User: How does this 70-residue minibinder sit on its target, a DUF4180 domain-containing protein from Nocardiaceae?

Target: MTTFQPTTKGDELMVYDDTGDPVEALDAIGATWGHEVAAVAIPISRLPPGFLDLSTGVAGEYLQKMVQYKVLIAIVGDISTEVGRSEPLAAFVRESNRGRHVWFVNTVDDVHARVA

Starting design: MSIKEELIKIVEELLPDRRDPSQREIEEKIRSSESLEEILEYLEENMDKNPPLKRAAPLIKFIIIQHMEQ

Folding the sequences together gives this model.
Amino acid sequence: MTTFQPTTKGDELMVYDDTGDPVEALDAIGATWGHEVAAVAIPISRLPPGFLDLSTGVAGEYLQKMVQYKVLIAIVGDISTEVGRSEPLAAFVRESNRGRHVWFVNTVDDVHARVA
Amino acid sequence: MSIKEELIKIVEELLPDRRDPSQREIEEKIRSSESLEEILEYLEENMDKNPPLKRAAPLIKFIIIQHMEQ
């Protein structure tokens, strides 16, 4: 289930809850249609299987679509264990968080603060 | 850590078979390139001919683009 939460700037944050099937990139992009969406917040549990395992290629394909359609995605959840066990994942997370296409944050409130 | 060192780490994860010619070729290209744009051009020219590279290229390109936008 998704909700649209107003931001302090008057646009919206589209937020997925943490239960349900994986959310495909194009479905998330399509769900923004008709809204002024600052970011899409997706919990770790709603990402396609293998997203955090870079060797699968899943993250690259997912994010390529988000970049192509200019949708900022905020991936919500604590991934410190995964990052601590994989320097490539840590590098990916660091570079992503310095940019404006994908963010890794702990909570939805963190997304609201960052888009403000 | 430099962007090239970060890219090498990521390539090692994406193409983990060290005996794979695709891994050696992209790693050599990353080390030898004078610019990130040169690496992007290499990927565009070669990924359709190299299935392992084609699978890996989206994430490599994403990281380069994020870095260049900084």

Advisor: All structures and outcomes here are computed, not measured. Binder helices 1 and 4 form the interface. In helix 1, Ile10, Glu13 and Leu14 cover target Leu54, Pro88 and Ala91. In helix 4, Leu59, Phe62 and Ile63 surround target Phe92, while the polar C-terminal end hydrogen-bonds to target Glu95 and His101. Each variant is compared with the parent, the best design so far.

User: Is p.Met1Lys a gain-of-affinity substitution?

Advisor: No, predicted affinity is unchanged. Met1, at the binder's tip, only grazes target Glu87. Lys1 and Lys9 both form salt bridges with it but also lie near the positive target Arg94, so attraction and repulsion may cancel.

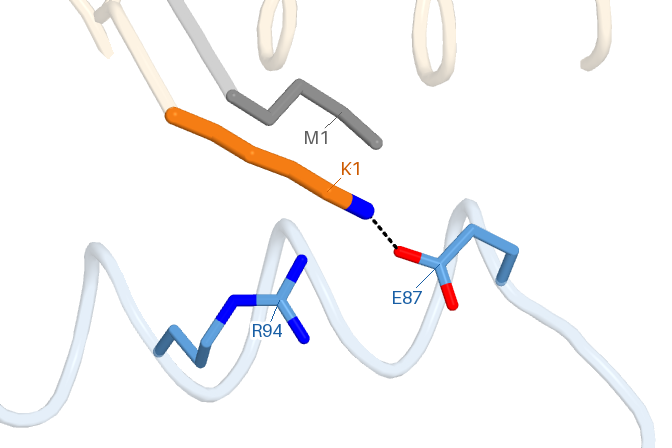
The p.Met1Lys site with target Glu87 and Arg94, showing the old side chain in gray, the new in orange and target residues in blue. These views use one predicted model apiece and draw its polar contacts as dashes; the text follows the consensus of the predictions, so the two can differ.

User: Give a verdict on p.Ile10Phe: tighter, looser, or the same binding?

Advisor: About the same, as modelled. Ile10 touches target Pro88 and Ala91, while the larger ring reaches Leu54, Pro88 and Phe92. Binder Glu6 loses its salt bridge to target Arg94, among other shifts, suggesting an even trade.

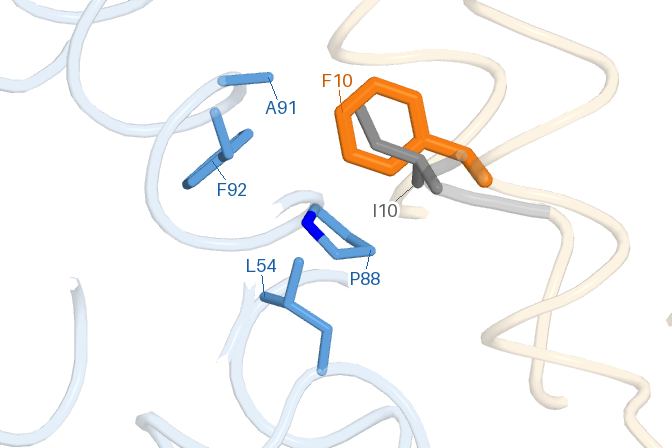
The p.Ile10Phe site with target Leu54, Pro88, Ala91 and Phe92.

User: Would p.Ile10Gln + p.Leu14Tyr be considered affinity-maturing?

Advisor: No, it erodes predicted affinity. The variant has no reliable placement, so its contacts are unknown. Polar groups may suit the hydrophobic patch of target Leu54, Pro88 and Ala91 poorly, but neither mutation can be blamed alone.

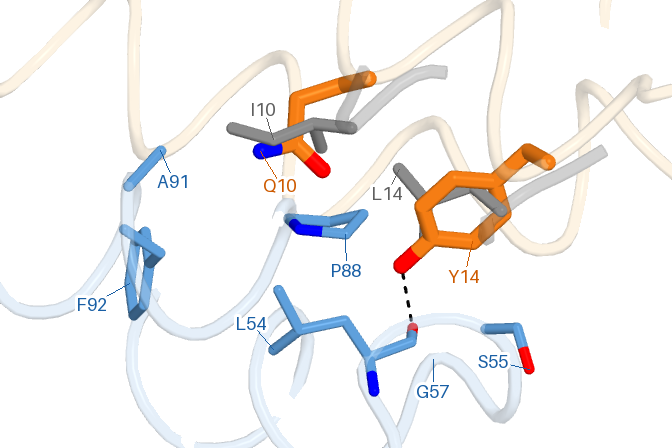
The p.Ile10Gln + p.Leu14Tyr sites with target Leu54, Pro88, Ala91 and Phe92.

User: Suppose p.Glu13Lys + p.Glu69Leu were present. Would this become a poorer binder?

Advisor: Yes, a far poorer one is predicted, with no dependable docking. Glu13 lies against target Leu54 and Pro88, and Leu69 cannot supply Glu69's side-chain hydrogen bonding to target His101. Either mutation could be responsible.

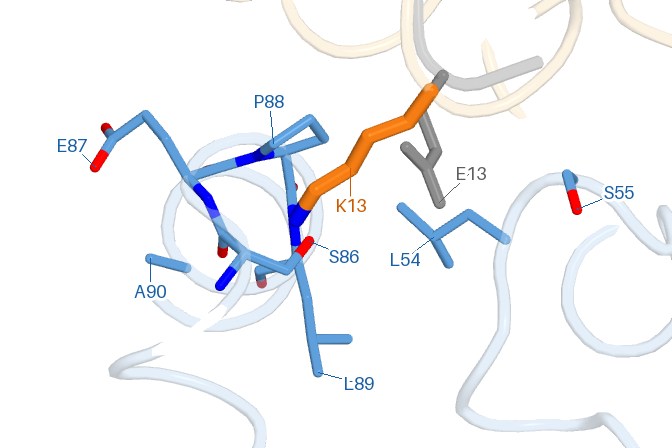
The p.Glu13Lys site, laid onto the parent's pose, with target Leu54, Ser55, Glu87 and Pro88.

User: What's the binding verdict on p.Glu69Gln?

Advisor: Unfavorable: weaker predicted binding. Gln69, at the end of helix 4, still hydrogen-bonds to target His101 but no longer rests against it. The lost negative charge may matter too, with target Arg100 nearby.

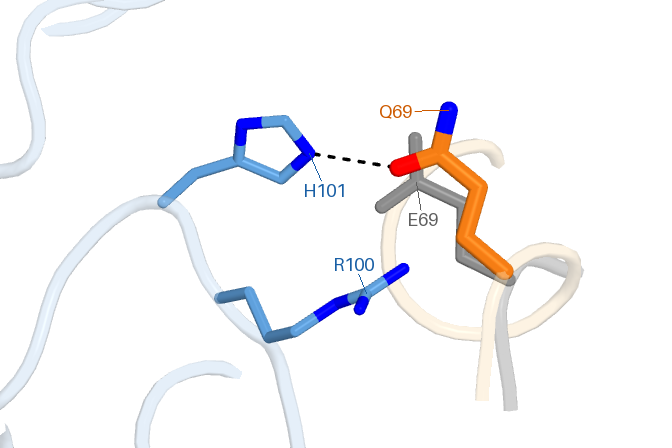
The p.Glu69Gln site with target Arg100 and His101.

User: I'm tempted to drop p.Pro58Arg from the panel. Would I miss a better binder?

Advisor: No, predicted binding declines. Pro58 in helix 4 fits against target Gly60 and Gln64, whereas the variant's position is uncertain. Glycine lets a helix approach closely, probably leaving little room for arginine.

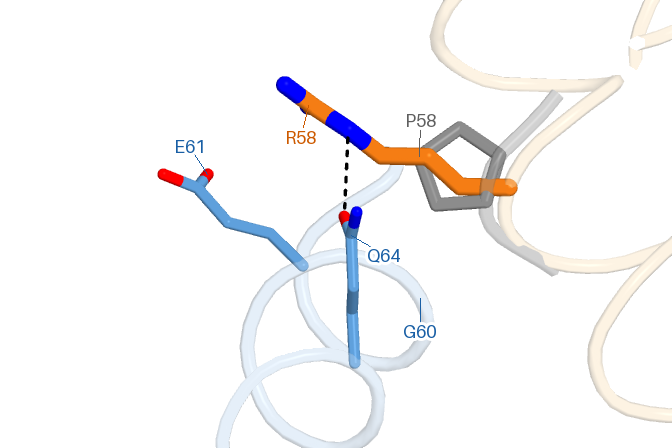
The p.Pro58Arg site with target Gly60, Glu61 and Gln64.

User: Does p.Met68Leu gain affinity?

Advisor: No, computed affinity holds level. Although this position is in helix 4, neither side chain keeps contact with the target.

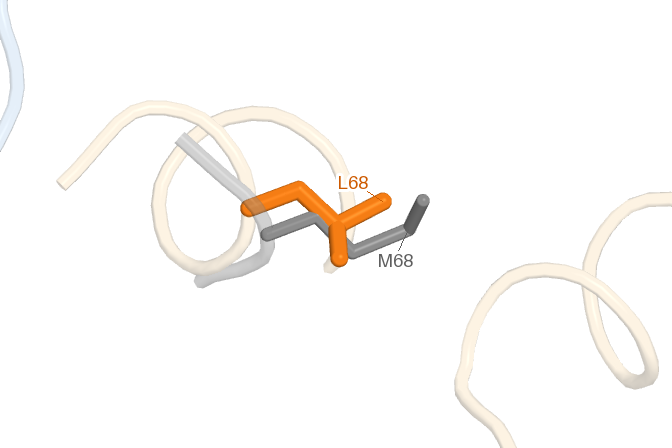
The p.Met68Leu site, with no target residue close enough to draw.

User: Tighter, looser, or the same with p.Lys9Leu?

Advisor: Much tighter, by prediction, and this variant becomes the parent. Lys9 in helix 1 touches target Glu87, and leucine extends that contact to Pro88. A hydrophobic side chain plausibly suits the proline ring and is cheaper to bury than a charge. Binder Ile10 and Leu14 lose contact with target Ala91 and Leu54 respectively, so contacts only partly explain so large a gain.

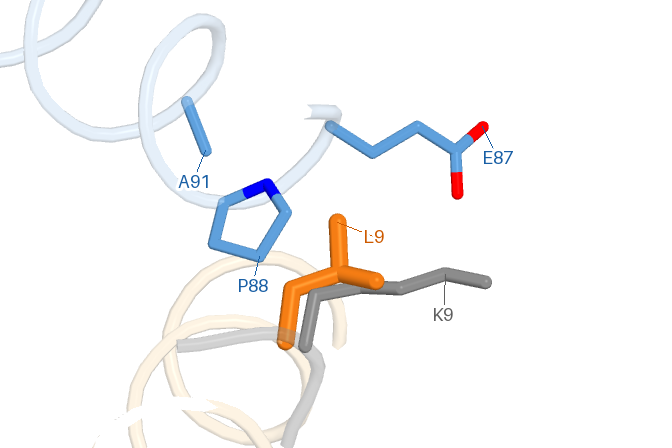
The p.Lys9Leu site with target Glu87, Pro88 and Ala91.

User: Would p.Glu13Asp mature affinity?

Advisor: No, modelled affinity falls. In the new parent, Glu13 spans target Leu54, Ser55 and Pro88. The shorter aspartate keeps only Pro88 and remains near the like-charged target Asp53, apparently giving up packing without relieving repulsion.

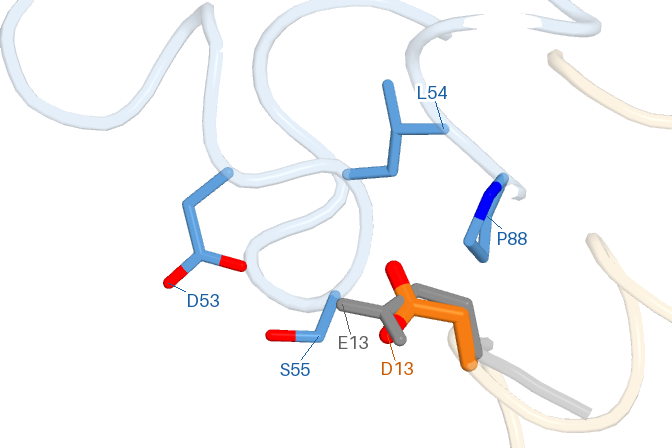
The p.Glu13Asp site with target Asp53, Leu54, Ser55 and Pro88.

User: Suppose p.Glu13Tyr were present. Would binding suffer?

Advisor: Yes, it is expected to weaken. Tyrosine keeps glutamate's packing partners and replaces the repulsion from target Asp53 with a hydrogen bond, while binder Leu14 regains target Leu54. These contacts do not explain the decline, but they show that reach alone is not enough.

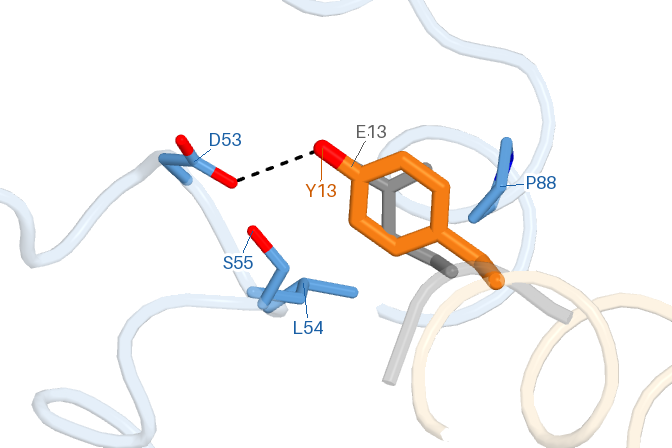
The p.Glu13Tyr site with target Asp53, Leu54, Ser55 and Pro88.

User: What's the verdict on p.Glu6Arg?

Advisor: Unfavorable: predicted binding is weaker. Glu6 in helix 1 pairs with target Arg94 while lying near target Glu95. Arginine reverses this, pairing with Glu95 and repelling Arg94. It also stops packing against Glu95, and binder Ile10 leaves target Pro88, which may account for the loss.

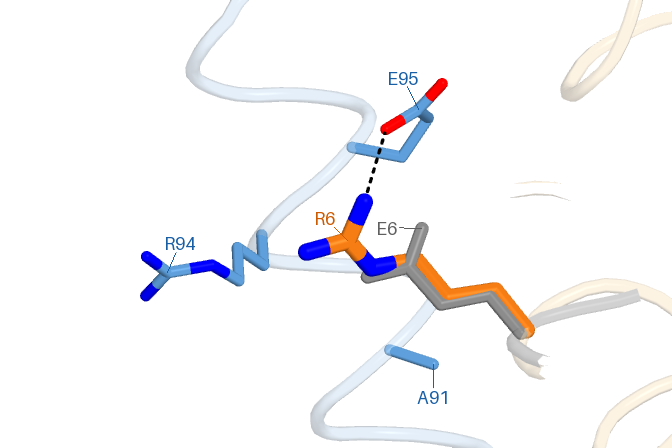
The p.Glu6Arg site with target Ala91, Arg94 and Glu95.

User: If I drop p.Arg55His + p.Glu69Asp, would I miss a better binder?

Advisor: Yes, keep it: it is predicted to bind better and becomes the parent. Binder Arg55 in helix 4 has no lasting target contact, whereas histidine hydrogen-bonds to the backbone of target Ser55, which binder Leu14 now touches too. Asp69 keeps the hydrogen bond to target His101 but loses Glu69's packing there and its salt bridge to target Arg100. The histidine bond is a plausible cause, though neither mutation is isolated.

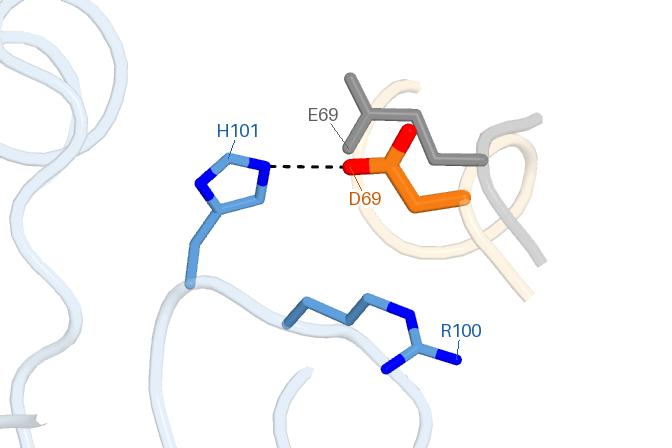
The p.Glu69Asp site with target Arg100 and His101.

User: Is p.Pro58Glu + p.Ile65Leu a gain-of-affinity change?

Advisor: No, predicted affinity drops sharply. Proline's contact with target Gly60 gives way to a glutamate that only skims Gly60, Glu61 and Gln64. Further along helix 4, Leu65 loses isoleucine's faint contact with target Val67 and His101. As with arginine, a long, charged residue may fit position 58 poorly, but Leu65 could contribute.

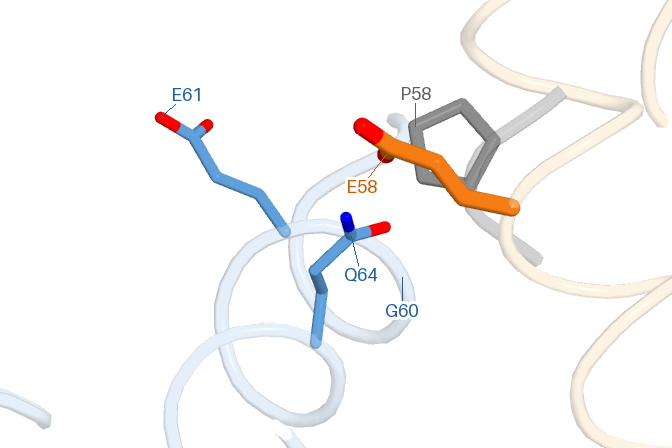
The p.Pro58Glu site with target Gly60, Glu61 and Gln64.

User: Tighter, looser, or the same with p.Phe62Leu?

Advisor: The same, as computed. Leucine lets go of target Val67 but keeps Leu63, Phe92 and Val102, while binder Gln66 gains contact with target Ser96 and the Val102 backbone. This hydrophobic pocket does not seem to require an aromatic ring.

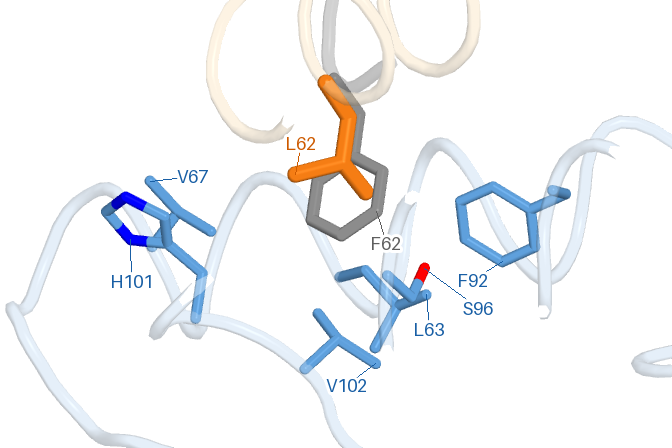
The p.Phe62Leu site with target Leu63, Val67, Phe92 and Val102.

User: Would p.Gln66Asn count as affinity-maturing?

Advisor: Yes, predicted affinity improves, making this the parent. Both side chains rest against target His101, but the shorter asparagine also hydrogen-bonds to the backbone of target Glu95, so its amide seems better placed. Binder Ile10 shifts from target Pro88 to Phe92, and binder Phe62 picks up target His101.

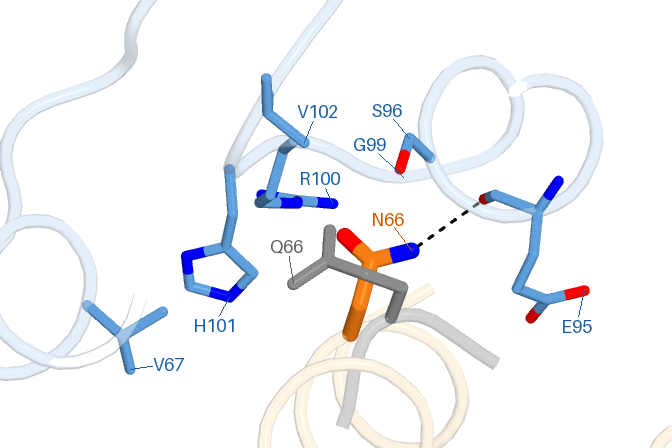
The p.Gln66Asn site with target Glu95, Ser96 and His101.

User: Suppose p.Glu6Phe were present. Would the binder be poorer?

Advisor: No, it is modelled as about equally good. Phenylalanine gives up the salt bridge to target Arg94 but escapes repulsion from Glu95 and adds contact with Phe92. Binder Ile3 and Ile63 lose target Glu95, and Ile10 loses target Phe92, so gains and losses appear to balance.

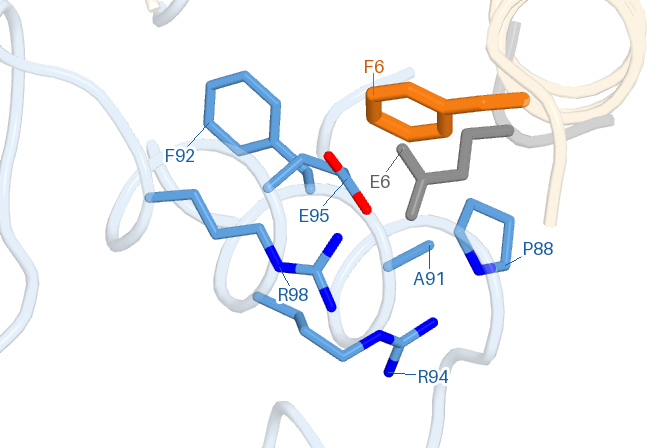
The p.Glu6Phe site with target Ala91, Phe92, Arg94 and Glu95.

User: What's the binding verdict on p.Arg19Asp + p.Ser32Thr?

Advisor: Indifferent: no real change is predicted. These positions, in a loop and helix 2, stay clear of the target before and after. Binder Leu14 loses target Ser55 without evident cost.

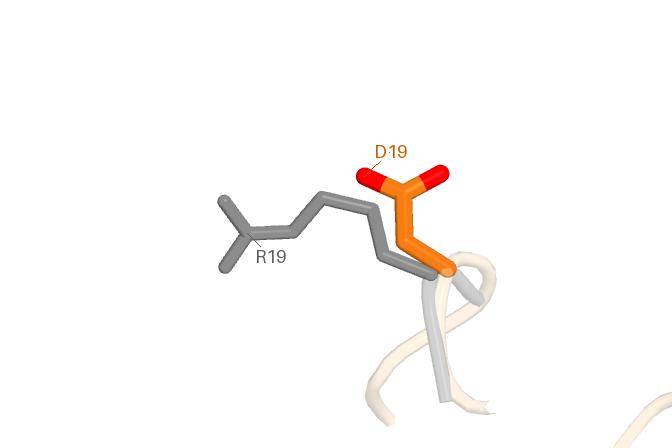
The p.Arg19Asp site, with no target residue close enough to draw.

User: Which design is best overall?

Advisor: The one carrying p.Lys9Leu + p.Arg55His + p.Gln66Asn + p.Glu69Asp. It is predicted to bind far better than the starting design, with a confidently modelled interface.

Final design: MSIKEELILIVEELLPDRRDPSQREIEEKIRSSESLEEILEYLEENMDKNPPLKHAAPLIKFIIINHMDQ

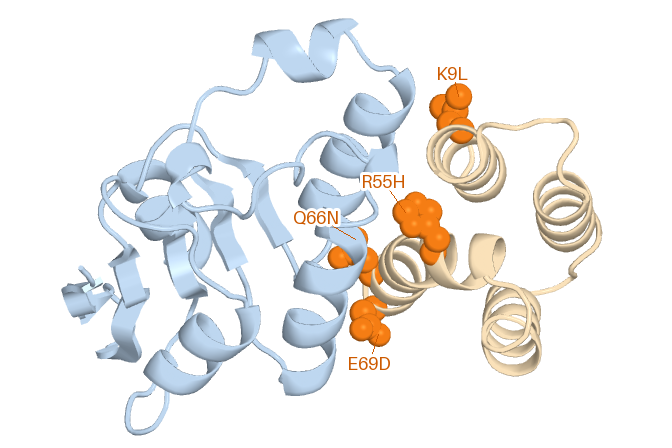
The final complex, with the target pale blue, the binder pale orange and side chains that differ from the start as orange spheres.

User: What does this target want from a binder?

Advisor: The predictions favor hydrophobic binder residues at 10, 59, 62 and 63 around target Phe92, with some freedom of size at 10 and 62, and leucine at 9 beside target Glu87. They favor compact Pro58 against target Gly60, and glutamate over aspartate or tyrosine at 13.

At the rim, they favor well-placed hydrogen bonding: Asn66 to the backbone of target Glu95 and, as a pair, His55 to the target Ser55 backbone with Asp69 to target His101. Binder His67 and Gln70 also bond to target Glu95, though neither is varied.

They disfavor arginine at 6, glutamine at 69, polar groups at 10 and 14 together, and probably long, charged residues at 58.